Mutational analysis of a minibinder against UPF0301 protein F4Y53_00325

Target, UPF0301 protein F4Y53_00325 from Pseudomonadota: MSESLTKQLLVAMPALHDPNFSHTVTLICEHNEHGAMGIVVNQPITLCVDELIRYLDVDADDVEVNDQDTASVHNPVYAGGPVHANRGFVLHDSDRKWTSTYTIDDDLKLTTSEDILVDIGRGTGPRNAIVALGYAGWGPGQLEQELVDNAWLTVPYQAKIVFDTPVEKRWKSAARKLGIDLNLISNEAGHA

Starting binder, a 91-residue helical design: SEIEELYKEIEEEYSDYFENLESLVEFIKEKNPDLTDEEKDELKEVLQEVFDEMKADAAENGGLSLQRAIDAYFKLERKLKRLVRRIKRAR

In silico complex, binder last:
């Protein structure tokens, strides 16, 4: 009987060649007998949050004013996964409830309603947020089989890795929490 | 009210997935402050339809998952937006 991977980071092993998940870090929002759901947190796209707000015509008055303690509209939007890739999914640490807010744990929530983007634009949103388009899904037993097949390392969620680590360093930083140097594994596979 | 009882029932039964449906219903009422009895019935029917579908899905699959809860929310949002547009056209 395997334990739930809810609130774990999946760190793609270097040999994982699926282009959707190569070198990814995925936060698992829910994992149980029905399957799993997660958000990729290190694949930025060329769209920033302020541009997404304007594209969605979510009219927040003067989106250029940020509180120092809230997530910046200048942060990138992330490709969170292929499911519902035209919908926004916001991972955050606020205790506020927006219209559709799922609590992953006391310090980690997922909001899927557009009202959170209005507040991010006003500078009254969460202290920390990842704004993603789409999510990654697994069917019953699928994630468990991928773990048996050594596709992923699992690392407990840490806010610093997800919110405070530069995007390009998240993959290696997550692995180093287990004492693993992904460069050494990659060096056996190639000559970089 | 019957609408309030309904969304509270949804929030209570599916509290792991839906914690603030009240704010969505209040937004609709705020934008349409003088809902007719027929319009209130339509709002109730939308909520009831989505709730019944979630219950049937959970029964078939041994529980509700986050993915299915998200699908239900998107369906609810779409139906409510369509209802608001119809109310505006009727006025």
């Amino acid at each position: 009987m395997s334990e739930s991977l809810t609130k774990q980071l999946l760190v793609a092993m270097p040999a994982l060649h699926d282009p959707n998940f190569s070198h990814t870090v995925t936060l698992i929002c829910e994992h149980n007998e029905h399957g799993a759901m997660g958000i990729v947190v290190n694949q930025p796209i060329t769209l920033c949050v302020d541009e997404l707000i304007r594209y969605l015509d979510v009219d927040a008055d003067d989106v250029e004013v940020n509180d120092q303690d809230t997530a910046s509209v200048h942060n990138p939007v992330y490709a969170g996964g292929p499911v519902h890739a035209n919908r926004g999914f916001v991972l955050h640490d606020s205790d506020r409830k927006w219209t559709s807010t799922y609590t992953i744990d006391d310090d980690l929530k997922l909001t899927t309603s557009e009202d959170i983007l209005v507040d991010i634009g006003r500078g009254t949103g969460p202290r920390n947020a990842i704004v993603a388009l789409g999510y990654a899904g697994w069917g019953p037993g699928q994630l468990e089989q991928e773990l048996v097949d050594n596709a992923w390392l699992t690392v407990p969620y840490q806010a610093k890795i997800v919110f405070d680590t530069p995007v390009e360093k998240r993959w290696k930083s997550a692995a180093r929490k287990l004492g693993i140097d992904l460069n050494l594994i990659s060096n056996e596979a190639g000559h970089a | 009210s019957e609408i309030e009882e309904l969304y509270k029932e949804i929030e209570e039964e599916y509290s792991d997935y839906f914690e603030n449906l009240e704010s969505l219903v209040e937004f609709i009422k705020e934008k349409n402050p003088d809902l007719t009895d027929e319009e209130k019935d339509e709002l109730k029917e939308v909520l009831q339809e989505v709730f019944d579908e979630m219950k049937a899905d959970a029964a078939e699959n041994g529980g509700l998952s986050l993915q299915r809860a998200i699908d239900a929310y998107f369906k609810l949002e779409r139906k409510l937006k369509r209802l608001v547009r119809r109310i505006k056209r009727a006025r």

The site spans target strand residues, including E30, M37, R87, F89, Y102 and Y135, and loops bearing H34, H84, K97, T99, S100 and T112. The binder faces it with helices 2 and 4. All structures and outcomes here are computed predictions, and no binding has been measured. Each round mutates the template, meaning the best design so far, and is compared with it.

1. E19->D/G63->L/D71->H/F74->K probably makes a far worse binder. No reliable complex is predicted. In the template, binder F74 rests against target H84, R87, F89 and T112, and binder D71 hydrogen-bonds to target H84. Lysine would replace the ring with a positive charge near target R87, a plausible cause, although no mutation is tested alone.

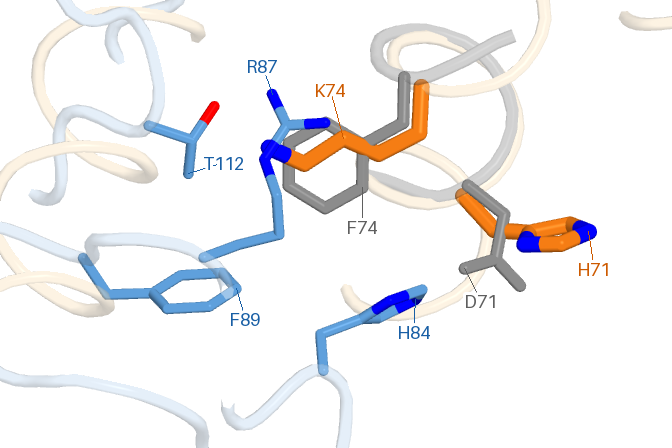
F74->K and D71->H laid onto the template pose near target H84, R87, F89 and T112, with old side chains gray, new ones orange and target residues blue. In every panel, a dashed line is a polar contact in that particular model; only those that persist from model to model count as bonds in the text.

2. With L21->I/N61->E/E77->Y, binding is likely far looser than the template's. The model cannot place the variant with confidence. Binder E77, on helix 4, forms a salt bridge with target R87 that neutral tyrosine cannot keep. Binder L21 only grazes the target, and N61 bonds to target H34 through its backbone, so the lost charge pair is the most evident suspect.

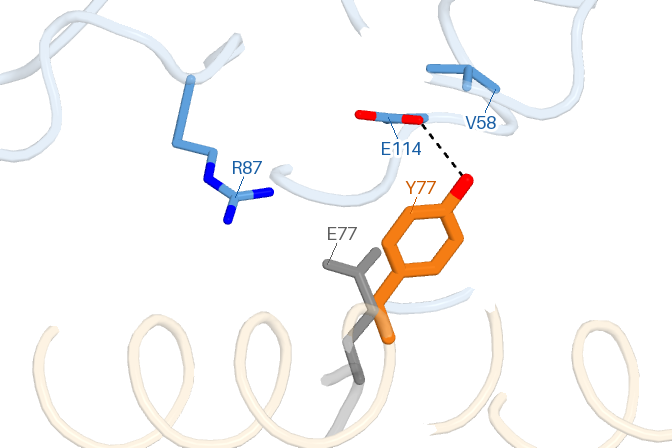
E77->Y with target V58, R87 and E114.

3. Per the model, G62->L/S65->L/Y73->F probably impairs recognition severely. The binding mode becomes uncertain. Phenylalanine removes the hydroxyl of binder Y73, which lies against polar target T99, S100 and S113. Binder G62 and S65 sit in the loop before helix 4, where leucines might disturb the turn.

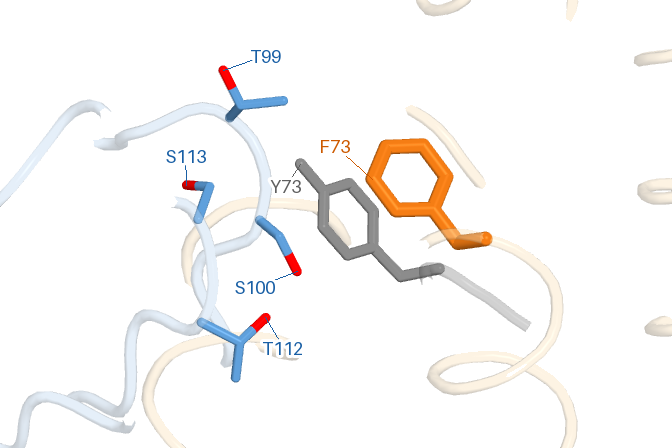
Y73->F laid onto the template pose near target T99, S100, T112 and S113.

4. If D16->E/F27->Y/Q67->P/F74->I is engineered into the binder, the target is expected to find it a tighter partner. On helix 4, P67 still touches target M37 but gives up the glutamine's hydrogen bonds to target A36 and Y135. Binder I74 keeps target H84 and R87 while losing F89 and T112. On helix 2, E16 approaches the like charge of target E30, and Y27 makes no lasting contact. These contacts do not explain the gain, though proline often suits the start of a helix. The variant becomes the template.

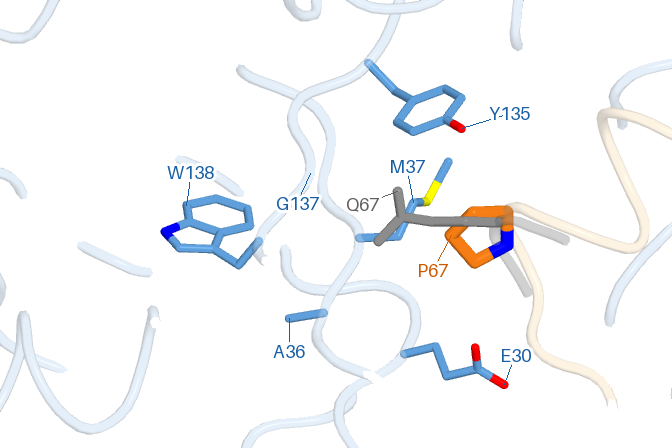
Q67->P with target residues including A36, M37 and Y135.

5. Put simply, L47->K/D52->M/R68->D is predicted to make the binder stick far more tightly. None of these positions, on helices 3 and 4, touches the target steadily before or after, so the effect is presumably indirect. Binder E16 now lies against target Y102 and hydrogen-bonds to the side chain and backbone of target T103, while binder E19 and N20 lose contacts with target K97. These mutations are carried forward in the new template.

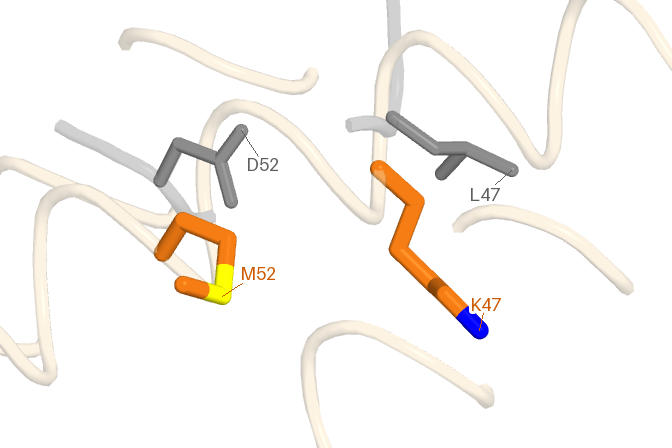
L47->K and D52->M, with no target residue close enough to be drawn.

6. E16->A/Y27->I/D71->S/Y73->R: a far worse binder, by prediction. Alanine forfeits the salt bridge from binder E16 to target K97 and its hold on target Y102 and T103. Binder I27 touches target T99 but lacks the hydrogen bond that Y27 makes to target E114 in this template. Binder R73 keeps target S100 and loses T99. Since binder S71 still bonds to target H84, the other losses seem likelier causes. The template stands.

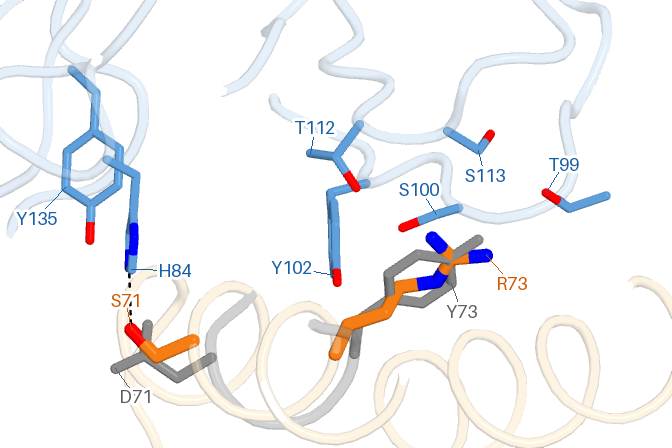
Y73->R and D71->S with target residues including H84, T99 and S100.

7. N20->F/L24->Q/I70->V probably yields a much weaker binder. Binder F20 spreads over target S100, T101, Y102 and T112, but cannot make the asparagine's hydrogen bond to the target T101 backbone. The smaller V70 keeps target M37 and F89 and loses Y102 and T112, while position 24 stays marginal. Binder E16 also lets go of target T103. Added nonpolar surface appears not to repay these losses.

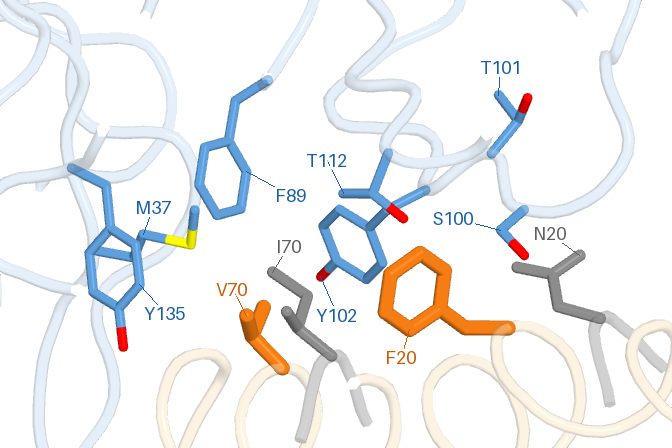
I70->V and N20->F with target residues including M37, F89, T101, Y102 and T112.

8. With N20->T/I70->Y/I74->H, the complex is likely far looser than the template's. Binder T20 also misses the target T101 backbone. Binder Y70 leaves target M37 and Y102 for H84 and R87, which H74 now covers poorly, and the salt bridge from binder E77 to target R87 disappears. Tyrosine may be too bulky for the space that isoleucine fills.

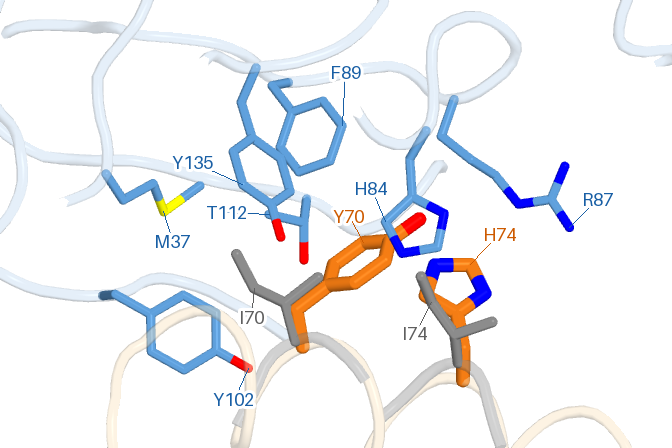
I70->Y and I74->H with target residues including M37, H84, R87, F89 and Y102.

9. Per the model, E16->D/L24->M/S65->M/L66->G probably weakens recognition greatly. Aspartate keeps the charge at binder position 16 but makes no stable contact, suggesting that reach matters. Binder G66 retains its backbone hydrogen bond to target E30 but has no side chain to cover target M37 and Y102. Binder M24 remains peripheral, and new contacts from M65 to target E30 and H34 through A36 apparently fail to compensate.

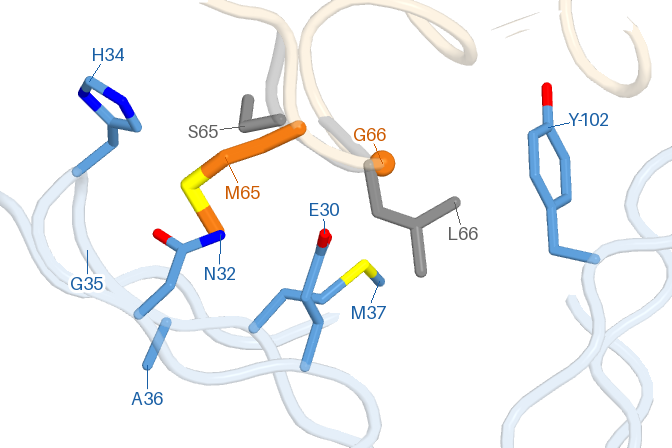
L66->G and S65->M with target residues including E30, H34, M37 and Y102.

10. If Y17->K/Y27->R/K31->R/I74->L is introduced, the target is expected to find the binder a looser partner. Binder K17 replaces a hydrogen bond to target E30 with a salt bridge, R31 gains one with target D59, and L74 keeps the isoleucine's contacts. Binder R27 trades the bond to target E114 for contact with D115. The contacts give no clear reason for the decline, though exposed charge pairs often contribute little because they compete with water.

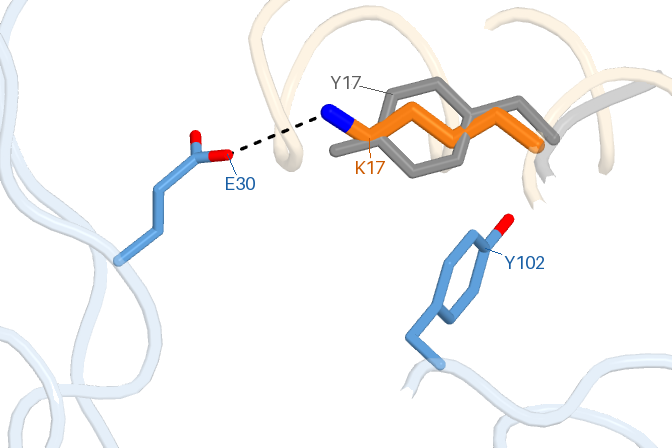
Y17->K with target E30 and Y102.

11. In short, N20->R/S23->K/Y27->H/L66->V is predicted to make the binder stick far less tightly. The binder shifts on the target. Its R20 pairs with target E30 instead of bonding to T101, its K23 leaves target T99, and its H27 loses target E114. Binder V66 moves from target Y102 toward H34, and binder E16 releases target Y102 and T103. The anchoring of helix 2 seems largely undone.

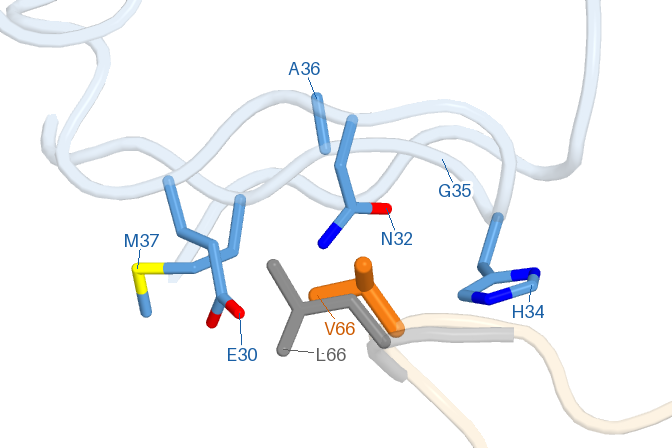
L66->V near target E30, H34 and M37, with the old binder laid onto the new pose.

12. E16->M/K31->R/I74->F/E77->D: a worse binder, as modelled. Binder M16 still meets target Y102 but lacks the carboxylate for target K97 and T103, and binder Y17 loses its bond to target E30. Binder F74 regains target F89 and T112, D77 preserves the salt bridge to target R87, and R31 only brushes target D59. The lost polar contacts probably outweigh the extra packing.

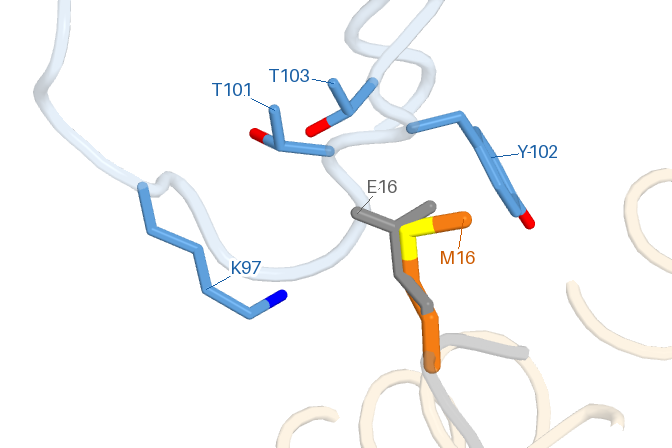
E16->M with target K97, T101, Y102 and T103.

13. N20->H/N61->S/L66->K probably gives a far poorer binder. No dependable pose emerges. Lysine would bring a charge to where binder L66 covers target M37 and Y102, and histidine may not reproduce the bond from binder N20 to target T101. Binder N61 has little contact to lose.

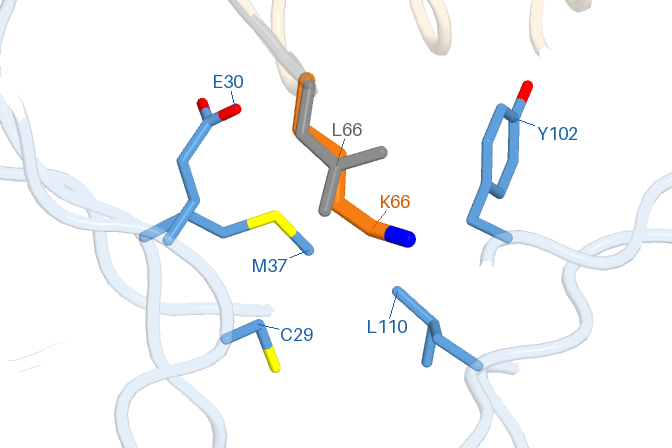
L66->K laid onto the template pose near target residues including E30, M37 and Y102.

14. With E16->R/L24->I/I74->R/E77->Y, binding is likely far weaker than the template's. The complex is not confidently modelled. Binder R16 would face target K97 and R74 would face target R87, both like-charge pairings, while Y77 removes the acid that partners target R87. Repulsion is a reasonable inference, since position 24 is only at the interface margin.

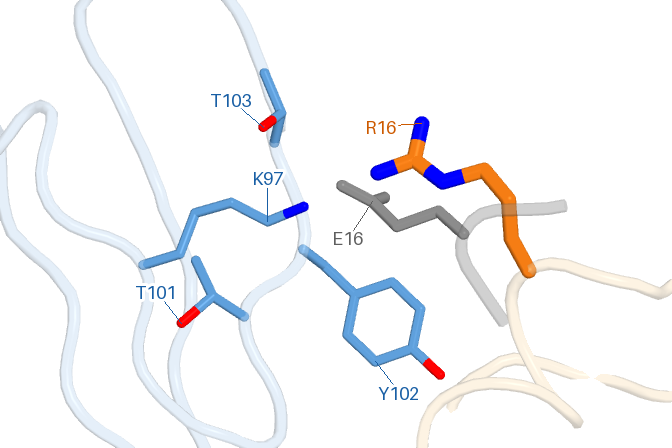
E16->R with target K97, T101, Y102 and T103.

15. Per the model, Y27->Q/L66->D/I70->G probably damages recognition severely. The variant finds no convincing placement. Aspartate at binder position 66 would put an acid beside target E30, and glycine at 70 would uncover target M37, F89, Y102 and T112. Together they likely dismantle the hydrophobic center, and binder Y27's bond to target E114 may go too.

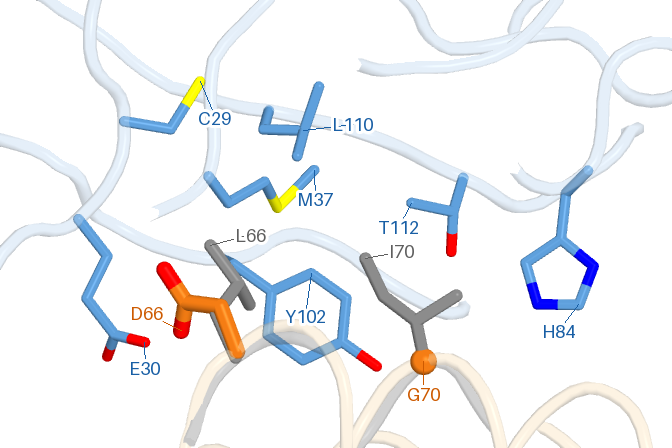
I70->G and L66->D laid onto the template pose near target residues including E30, M37, Y102 and T112.

The best design is that of round 5, carrying D16->E/F27->Y/L47->K/D52->M/Q67->P/R68->D/F74->I. It is predicted to bind far better than the start, with a confidently modelled interface.

Final binder: SEIEELYKEIEEEYSEYFENLESLVEYIKEKNPDLTDEEKDELKEVKQEVFMEMKADAAENGGLSLPDAIDAYIKLERKLKRLVRRIKRAR

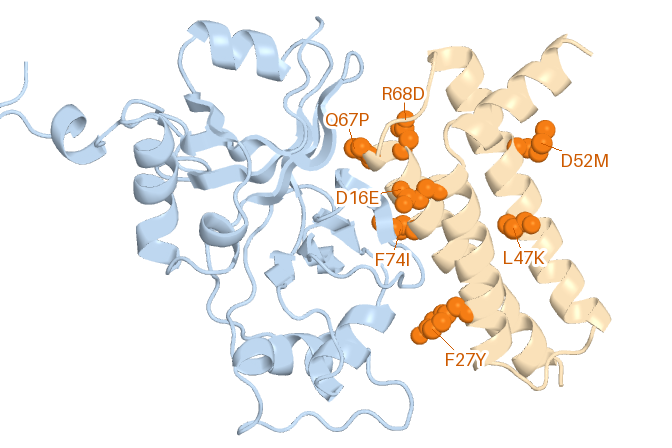
The final complex, with the target pale blue, the binder pale orange and side chains that differ from the start as orange spheres.

Because mutations always come in groups, individual preferences remain inferences. The predictions favor a nonpolar center on binder helix 4: L66 and I70 over target M37, F89 and Y102, with P67 against target M37 and Y135 and an uncharged I74 against target H84 and R87. Beside these, they favor a hydrogen-bonding residue at binder position 71 for target H84, tyrosine at 73 for target T99 and S100, and an acid at 77 for target R87.

On binder helix 2, they favor polar side chains of the right reach: E16 for target K97 and T103, Y17 for target E30, N20 for the target T101 backbone, a small S23 against target T99, and Y27 for target E114. They disfavor shrinking or charging binder positions 66 and 70, enlarging 70 to tyrosine, placing positive charges opposite target K97 or R87, and trading helix 2 hydrogen bonds for bulk.